Refining a nanobody against KdpE

The target is KdpE from Dehalogenimonas, an OmpR-family response regulator of the KDP operon. The binding site lies along a helix near its N-terminus and the neighbouring strand.

Target sequence: MKILVIEDDRDIVDFISLALGIGWPGIEIEVADTGEKGIDMAGKVKPDVVTVDLGLPGLNGFEVIKSIRVFSKVPIIVLTVRGEEKDIVRGLELGADEYVVKPFGQMELIARIRALIRRNQAKGELKPLVYGSLTFDAAKRLVNTGGRDTILTTTEANILEQLMSKPGETATHSAIAEKLWGSNYPEASEAIKVHIRHIREKIESDPGKPQIILTRFGVGYYLAKPV

Starting nanobody: QVQLQESGGGLVQPGGSLRLSCAASGSSIRINPAGWYRQAPGKQRELVAAILSSGKTIYADSVKGRFTISRDNAKNTVYLQMNSLKPEDTAVYYCTAAIGETIRLYWGQGTQVTVSS

Backbone model:
């Protein structure tokens, strides 16, 4: 496994490196100390996971997330001292998969990364899920709707798989959050809403009037019956 | 080629002390960062103590006040002083370190610490 750490604080890099050595002995770690280097390395190194500090000097972490998403669907975890809801939502809107507020524990970071990548190890042998005209290959994160292929982010794929495993049943906000991140994720309902909107943009004919992924207001989300 | 070698493990009675050493060999100038981890049978590897490039130290709650990590860059060696040892401290202890300006971690083979009661 290869991880790219985009972080200018050497103590944070040291902390992350030591944590990753626990979770993944023999892990390859690449470090970029600027946003510009981070974007370049994300394209050249092709990491399995990227961590992005929002507080980078120069090109800020939000712009780094946006730039990586132009060419990659790699899992992105935001590291931030900025725990305000607006900054968390903005990072997720730009395409991050998850966030972690500094200071953080080594086991917290390991658990978050492991949750993001767990899919690749267990799901490579699963058959594609089918629901009406919707076909989803979980191992490739590839969704097809009416002949059009789209690649999902890891979090988007995990949500869609959860919905497709029990079609027609409402997955509550808490059930989705627990499956994705465990019960300790603050403001998980807002993060889920962002990811659902991104899925709709990729699979709905009109994301503003969804016909595939429906909202049960105040409760969660479900798949509509195929027509 | 960089190698890390742990020493100083062994059998000790409860309340005793041990000093673990981790020597780096090869073309290294400086150890940054470094850490000590332990793994008891059937348990996951856990952090015991770390010393960061800045010199800041980190300890697991279970060893705070009893264990001290230190680094001697002139000798390319990291130490773990373990005082007031308990049977719960029984494990294989591993050192890890980055050498020079690299962030690549090297790992030792491990040294057994047994605290018998």
């Amino acid at each position: 496994m290869k991880i790219l750490v985009i972080e200018d604080d050497r103590d944070i890099v040291d902390f992350i490196s030591l944590a990753l050595g626990i979770g993944w002995p023999g892990i390859e770690i690449e470090v970029a100390d600027t946003g510009e280097k981070g974007i370049d390395m994300a394209g050249k190194v092709k990491p399995d996971v990227v961590t992005v500090d929002l507080g980078l000097p120069g090109l800020n972490g939000f712009e780094v997330i946006k730039s990586i998403r132009v060419f990659s669907k790699v899992p992105i975890i935001v590291l931030t001292v900025r725990g305000e809801e607006k900054d968390i939502v903005r990072g997720l809107e730009l395409g991050a998969d998850e966030y972690v507020v500094k200071p953080f524990g080594q086991m917290e970071l390991i658990a978050r990364i492991r949750a993001l990548i767990r899919r690749n190890q267990a799901k490579g042998e699963l058959k594609p899920l089918v629901y009406g005209s919707l076909t989803f290959d979980a191992a490739k994160r590839l969704v097809n709707t009416g002949g059009r292929d789209t690649i999902l982010t890891t979090t988007e794929a995990n949500i869609l798989e959860q919905l497709m495993s029990k079609p027609g049943e409402t997955a509550t906000h808490s059930a989705i959050a627990e499956k994705l991140w465990g019960s300790n994720y603050p403001e998980a309902s807002e993060a889920i809403k962002v990811h659902i909107r991104h899925i709709r943009e990729k699979i709905e004919s009109d994301p503003g009037k969804p016909q595939i992924i429906l909202t049960r207001f105040g409760v969660g989300y479900y798949l509509a019956k195929p027509v | 080629q960089v190698q890390l070698q742990e020493s100083g493990g062994g059998l000790v009675q409860p309340g005793g002390s041990l000093r673990l050493s981790c020597a780096a060999s090869g073309s290294s100038i400086r150890i940054n960062p470094a850490g000590w981890y332990r793994q008891a049978p059937g348990k996951q590897r856990e952090l015991v103590a770390a010393i960061l490039s800045s010199g800041k130290t980190i300890y697991a709650d279970s060893v705070k006040g009893r264990f001290t990590i230190s680094r001697d860059n002139a000798k390319n060696t990291v130490y773990l002083q373990m005082n007031s040892l308990k049977p719960e401290d029984t494990a294989v202890y591993y050192c890890t370190a980055a050498i020079g300006e690299t962030i690549r971690l090297y790992w030792g083979q491990g040294t057994q610490v047994t605290v018998s009661s």

Numbering is sequential along each chain, without an antibody scheme. All structures and binding effects here are predictions from modelled interfaces, not measurements.

At the start, the binder's CDR2 meets the target's Asp11, Asp14 and Phe15, while Pro33 in CDR1 rests on Asp14 and Leu18. CDR3 spans the target's Ser17, Leu18, Ile29 and Val31, and framework residues reach Leu18, Gly21 and Ile22. Every swap is in the binder, and each trial is built on and compared with the running best.

1. Ser53→Leu + Ser54→Arg + Thr102→Glu gives a large predicted loss. The two CDR2 serines hydrogen-bonded to the target's Asp14 and Asp11, while Thr102 in CDR3 only grazed Arg10. Replacing both hydroxyls may be costly, but the variant has no reliable pose in which to check.

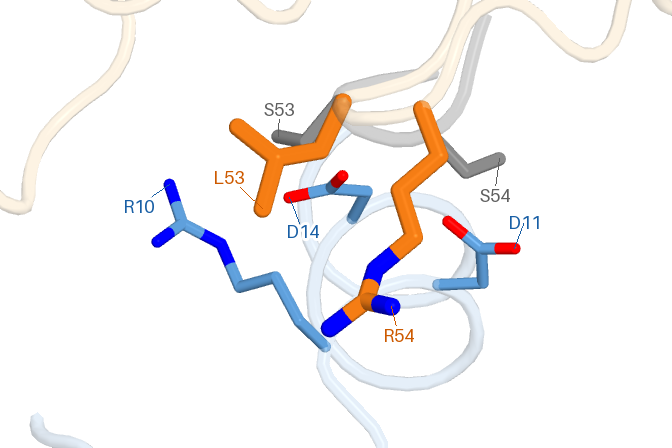
Ser53→Leu and Ser54→Arg, overlaid on the earlier pose near the target's Arg10, Asp11 and Asp14, with old side chains gray, new ones orange and target residues blue. The close-ups each come from a single predicted structure, whose polar contacts are dashed; a bond that most other predictions lack is treated as absent in the text.

2. Ser28→Ile + Pro33→Ser + Ile99→Val leaves the modelled interaction about the same. Positions 28 and 99 make no steady contact before or after. Ser33 keeps the target's Asp14 but loses Leu18, while the binder's Ser54 adds a backbone hydrogen bond to Asp11, possibly compensating.

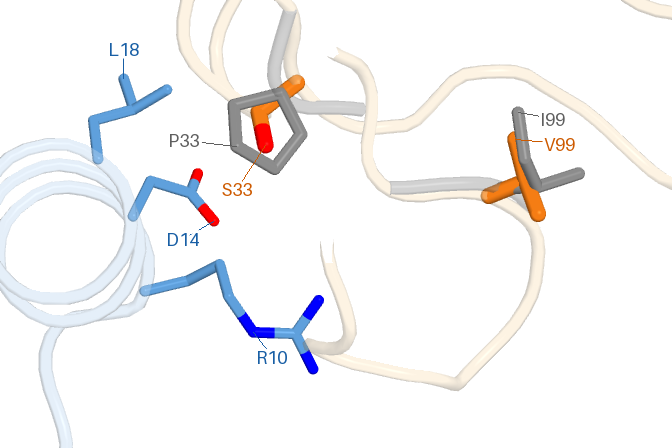
Pro33→Ser and Ile99→Val with the target's Arg10, Asp14 and Leu18.

3. Leu52→Ile + Leu105→Phe is predicted to destabilize the complex severely. Leu52 in CDR2 lay against the target's Asp11 and Asp14, and Leu105 in CDR3 against Ser17 and Leu18. Both replacements stay hydrophobic but change shape. No dependable pose emerges, so neither can be singled out.

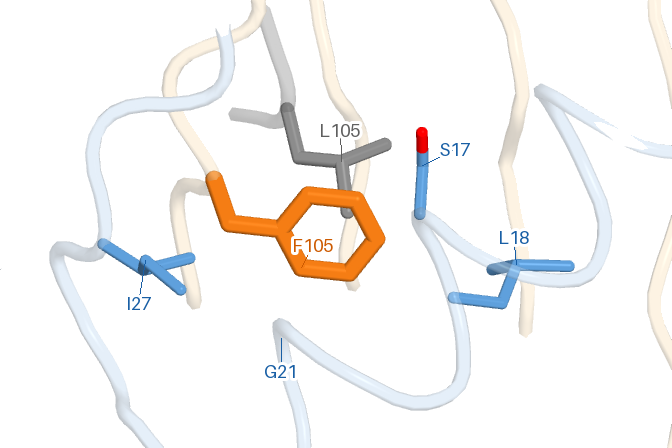
Leu105→Phe beside the target's Ser17, Leu18 and Gly21.

4. Pro33→Val + Ser54→Asn + Lys56→Tyr scores far below the running best. The swaps alter a CDR1 contact with the target's Asp14 and Leu18, a CDR2 hydrogen bond to Asp11, and a lysine that only brushed Asp11. The model cannot place this variant with confidence, leaving the cause open.

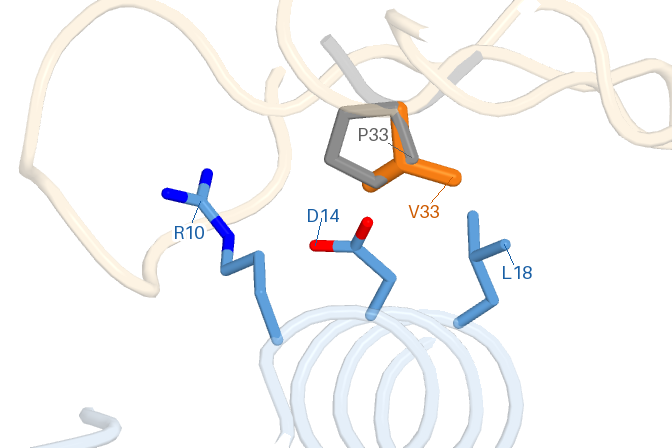
Pro33→Val, overlaid on the earlier pose near the target's Asp14 and Leu18.

5. Thr96→Asp makes no appreciable predicted difference. At the base of CDR3, threonine skimmed the target's Leu18, and aspartate skims Gly21 and Ile22 too. The binder's Leu105 picks up Gly21. Position 96 seems too peripheral for the new charge to matter, and the starting design remains the running best.

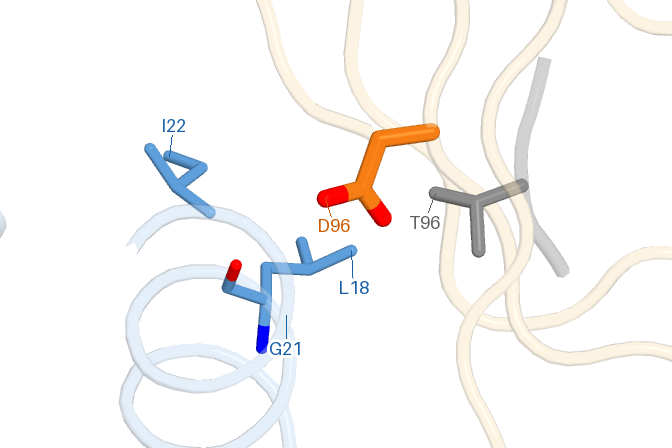
Thr96→Asp near the target's Leu18, Gly21 and Ile22.

6. With Ile103→Ser, the modelled interaction gets weaker. This CDR3 isoleucine packed against Ile29 and Val31 on the target's strand, whereas serine hardly reaches Ile29. The single swap suggests that this greasy patch needs more nonpolar surface than a small polar side chain offers.

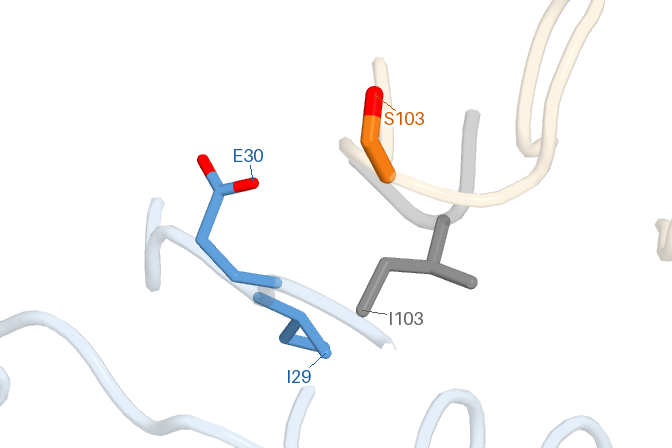
Ile103→Ser by the target's Ile29 and Glu30, with the old binder overlaid on the new pose.

7. Leu105→Ile brings a predicted gain and becomes the running best. Leucine touched the target's Ser17 and Leu18; isoleucine touches Ser17, Gly21 and Ile29, bridging helix and strand. The framework's Trp107 also gains a hydrogen bond to the Gly21 backbone. Branching closer to the main chain may let this region settle more snugly.

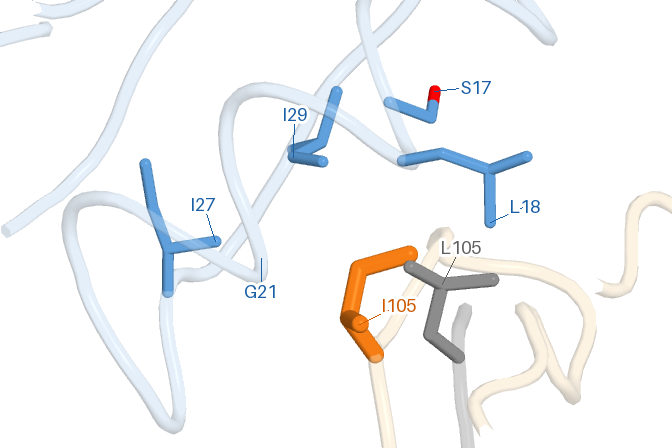
Leu105→Ile among the target's Ser17, Leu18, Gly21 and Ile29.

8. Leu52→Phe + Glu101→Arg + Thr102→Ile is predicted to stabilize the complex, and all three are carried forward. Phe52 keeps the target's Asp11 and Asp14 and adds Phe15, an aromatic partner. In CDR3, Ile102 packs against Glu28 and Glu30, where threonine made only glancing contact with the strand, and Arg101 just reaches Ile29. The binder's Arg104 gains Glu28, though Ile103 loses Val31. Trading negative for positive charge may also suit this acidic strand, but the credit cannot be divided.

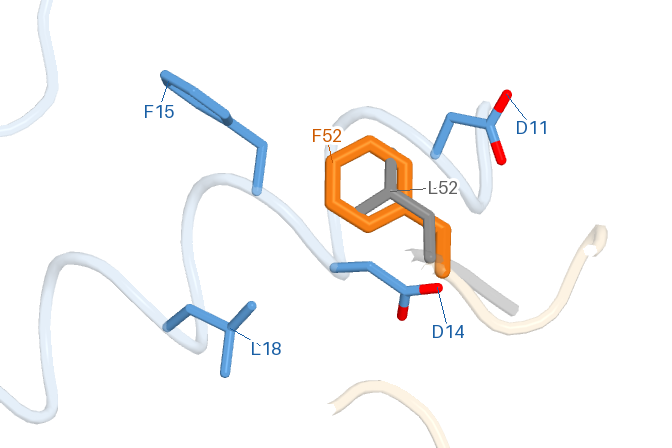
Leu52→Phe with the target's Asp11, Asp14, Phe15 and Leu18.

9. Ala50→Thr + Lys56→Tyr + Ile102→Arg produces a large predicted loss. In CDR2, Ala50 and Lys56 had only slight contact with the target's Leu18 and Asp11, respectively. Arginine at 102 might seem a natural partner for Glu28 and Glu30, where isoleucine packed, but no trustworthy pose shows what it does. Tyr56 also appeared in trial 4, again with other swaps.

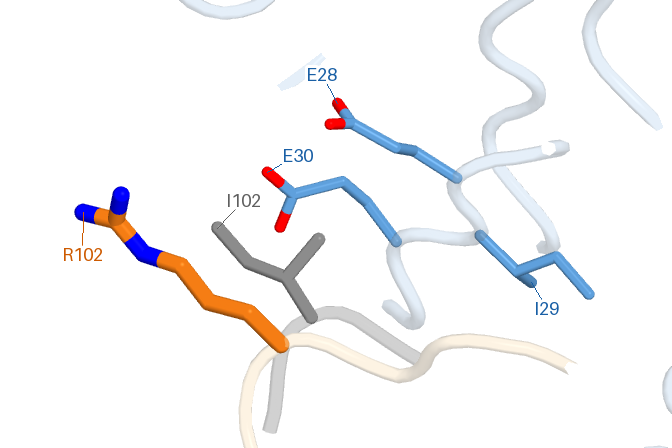
Ile102→Arg, overlaid on the earlier pose near the target's Glu28, Ile29 and Glu30.

10. Phe52→Trp + Lys56→Arg + Ile105→Ser makes the modelled interaction much weaker. Tryptophan enlarges the ring that met the target's Phe15, arginine keeps the charge near Asp11, and serine shrinks the side chain that lay against Gly21 and Ile29. Crowding or lost packing could be responsible, but the pose is too uncertain to tell.

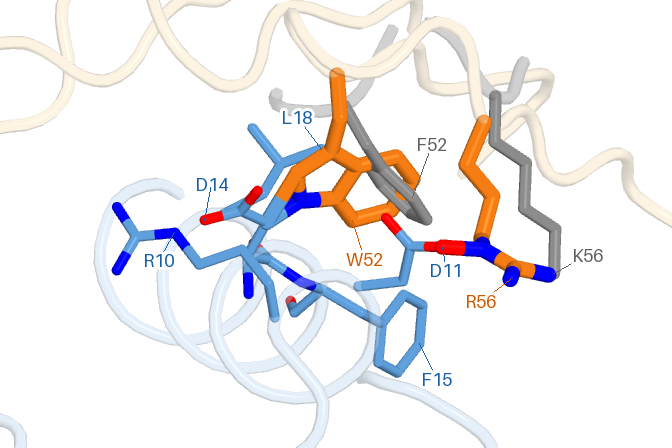
Phe52→Trp and Lys56→Arg near the target's Asp11, Asp14 and Phe15.

11. Ser54→Leu scores level with the running best and is not kept. This CDR2 position exchanges its hydrogen bond to the target's Asp11 for packing against Arg10. That bond therefore looks replaceable, perhaps because leucine can lean on the nonpolar stem of the arginine.

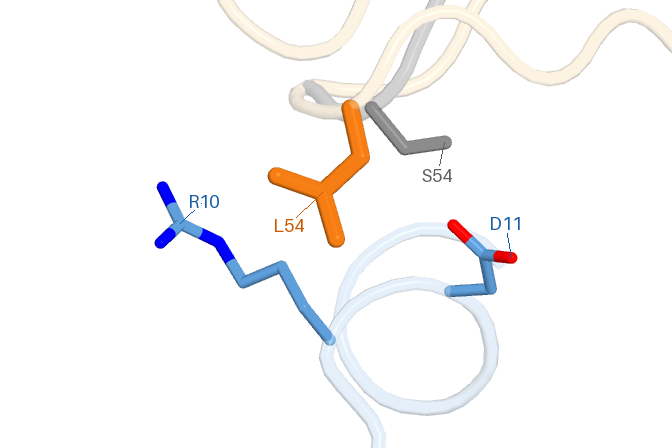
Ser54→Leu beside the target's Arg10 and Asp11.

12. Asn32→Ser + Phe52→Glu is predicted to destabilize the complex sharply. Position 32 in CDR1 has no steady contact either way. Glu52 still touches the target's Asp11 and Asp14, but loses Phe15 and puts a negative charge close to Asp11. Repulsion and lost aromatic packing are the likely causes. The binder's Ile102 also slips off Glu28.

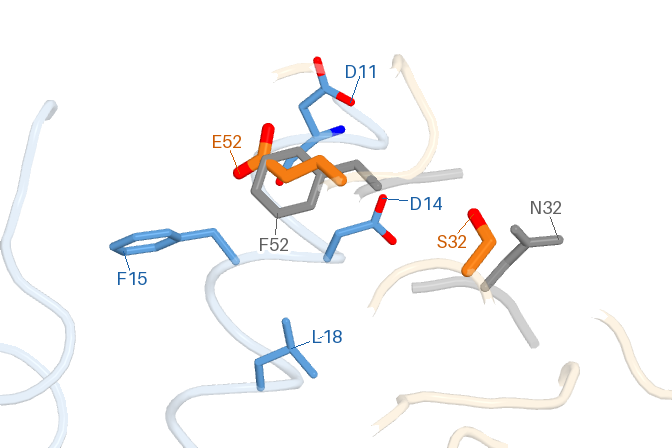
Phe52→Glu and Asn32→Ser with the target's Asp11, Asp14 and Phe15.

13. Asn32→Trp + Ala98→Ser + Ile105→Pro yields neither a predicted gain nor a loss. Trp32 merely brushes the target's Arg10. In CDR3, Ser98 turns a faint contact into a hydrogen bond with the Ser17 backbone, while Pro105 keeps Gly21 and trades Ser17 and Ile29 for Ile27. The binder's Phe52 adds Leu18. These shifts may cancel, and the swaps are dropped.

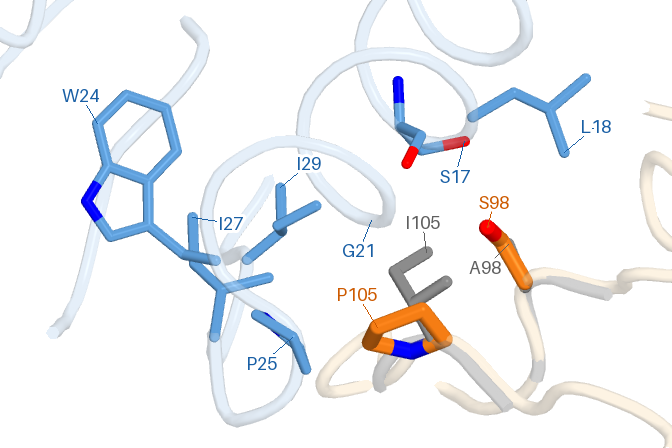
Ile105→Pro and Ala98→Ser near the target's Ser17, Gly21, Ile27 and Ile29.

14. Lys56→Asn + Arg101→Ile + Ile103→Tyr scores far below the running best. Asn56 hydrogen-bonds to the target's Asp11, and Tyr103 reaches the helix, bonding to Arg10 and Asp14 and packing on Val13 and Ser17. Yet position 103 loses its backbone hydrogen bond with Ile29, and Ile101 has no steady contact. The binder's Ile102 and Arg104 also lose their packing on the strand's glutamates. The new bonds apparently cannot make up for CDR3 loosening from the strand.

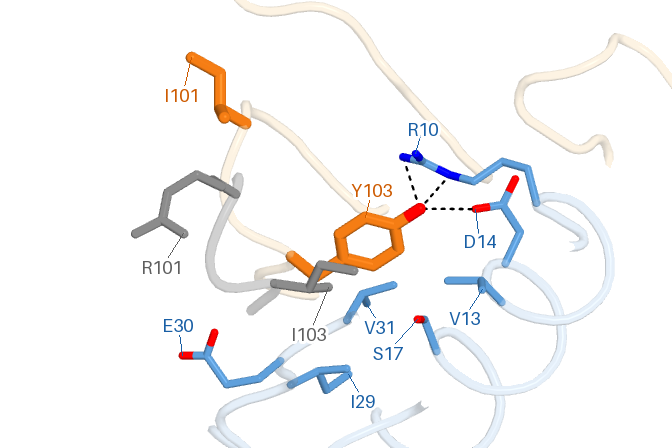
Ile103→Tyr and Arg101→Ile with the target's Arg10, Asp14, Ile29 and Glu30.

15. With Ala97→Trp + Ile105→Thr, the modelled interaction gets stronger, and this pair joins the running best. Position 97 in CDR3 has no steady target contact as either residue. Thr105 is branched like isoleucine but smaller, and keeps the target's Gly21 while giving up Ser17 and Ile29. The contacts do not explain the gain, and neither swap is tested alone.

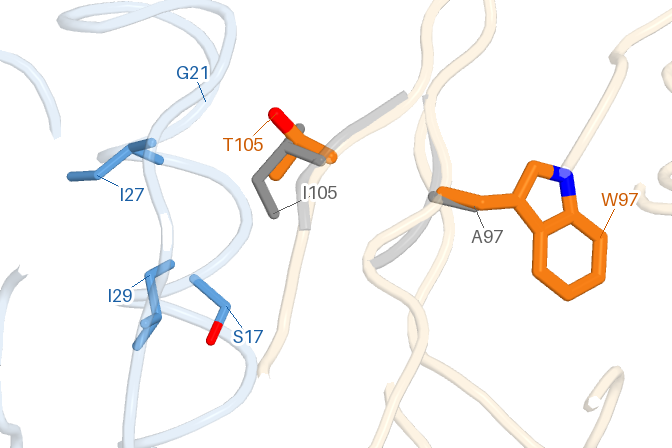
Ile105→Thr and Ala97→Trp with the target's Ser17, Gly21 and Ile29.

16. Ser53→Ile leaves the predicted binding essentially unchanged and is not adopted. This CDR2 position loses its side-chain hydrogen bond to the target's Asp14, keeps the backbone one, and now packs against Arg10 and Asp14. The binder's Pro33 loses Leu18. As at position 54, packing seems able to stand in for the hydroxyl.

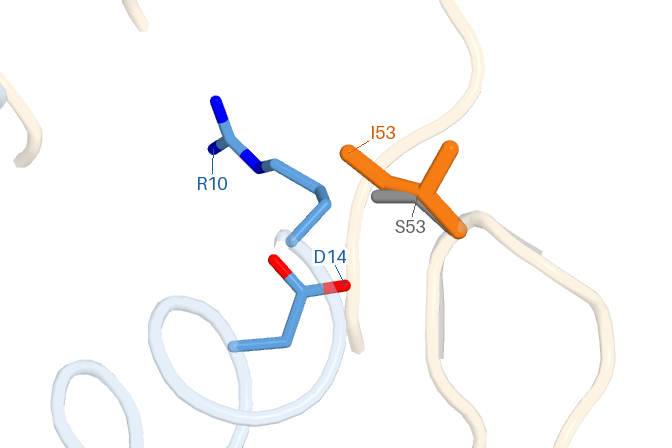
Ser53→Ile beside the target's Arg10 and Asp14.

17. Ile103→Met + Arg104→Ser causes a large predicted loss. Methionine still packs against the target's Ile29, but the backbone hydrogen bond disappears. Ser104 gives up arginine's salt bridge and packing with Glu28 and only grazes Ile27. As in trial 14, a looser hold of CDR3 on the strand is the probable cause, though the two swaps cannot be separated.

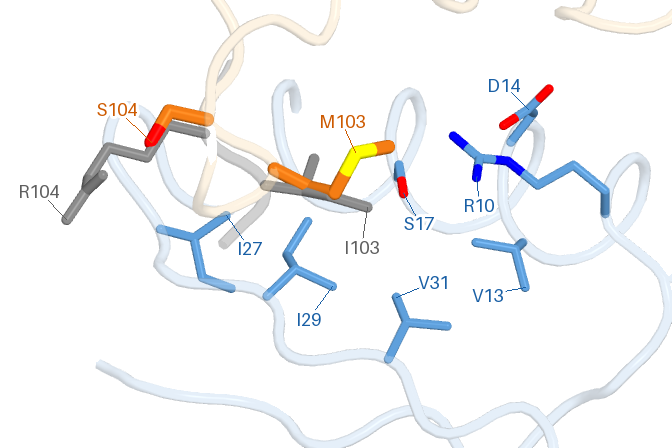
Ile103→Met and Arg104→Ser near the target's Ile27, Ile29 and Val31.

The overall best is the design from trial 15, which carries Leu52→Phe + Ala97→Trp + Glu101→Arg + Thr102→Ile + Leu105→Thr. It scores far above the start and has a confidently modelled interface.

Final nanobody: QVQLQESGGGLVQPGGSLRLSCAASGSSIRINPAGWYRQAPGKQRELVAAIFSSGKTIYADSVKGRFTISRDNAKNTVYLQMNSLKPEDTAVYYCTWAIGRIIRTYWGQGTQVTVSS

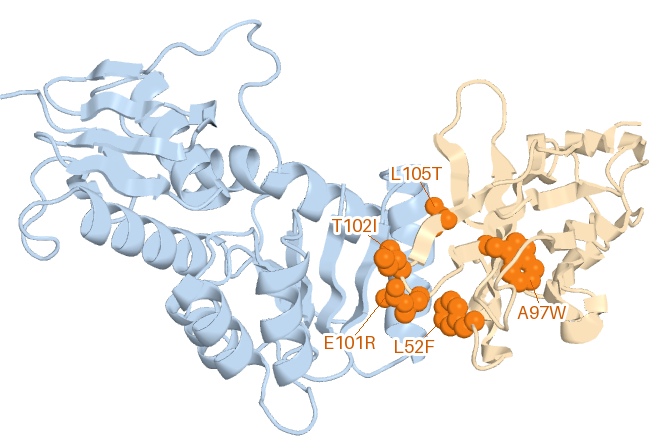
The final complex, with the target pale blue, the binder pale orange and side chains that differ from the start as orange spheres.

The predictions favor a binder that holds both helix and strand. On the helix, they favor phenylalanine at binder position 52, reaching the target's Phe15 alongside the binder's Ile58. Positions 53 and 54 each accept either a serine that bonds to an aspartate or a hydrophobic residue that leans on Arg10. Position 105 does well with a compact, branched side chain against Gly21. The framework contributes too: Trp107 bonds to the target's Gly21 backbone, and Tyr37 packs on Ile22 and bonds to Gln106.

On the strand, the favored pattern is isoleucine at 102 across the target's Glu28 and Glu30, isoleucine at 103 paired backbone to backbone with Ile29, and arginine at 104 forming a salt bridge with Glu28. The models argue against negative charge at 52, a small polar residue at 103, and swaps that buy new contacts by pulling CDR3 off the strand.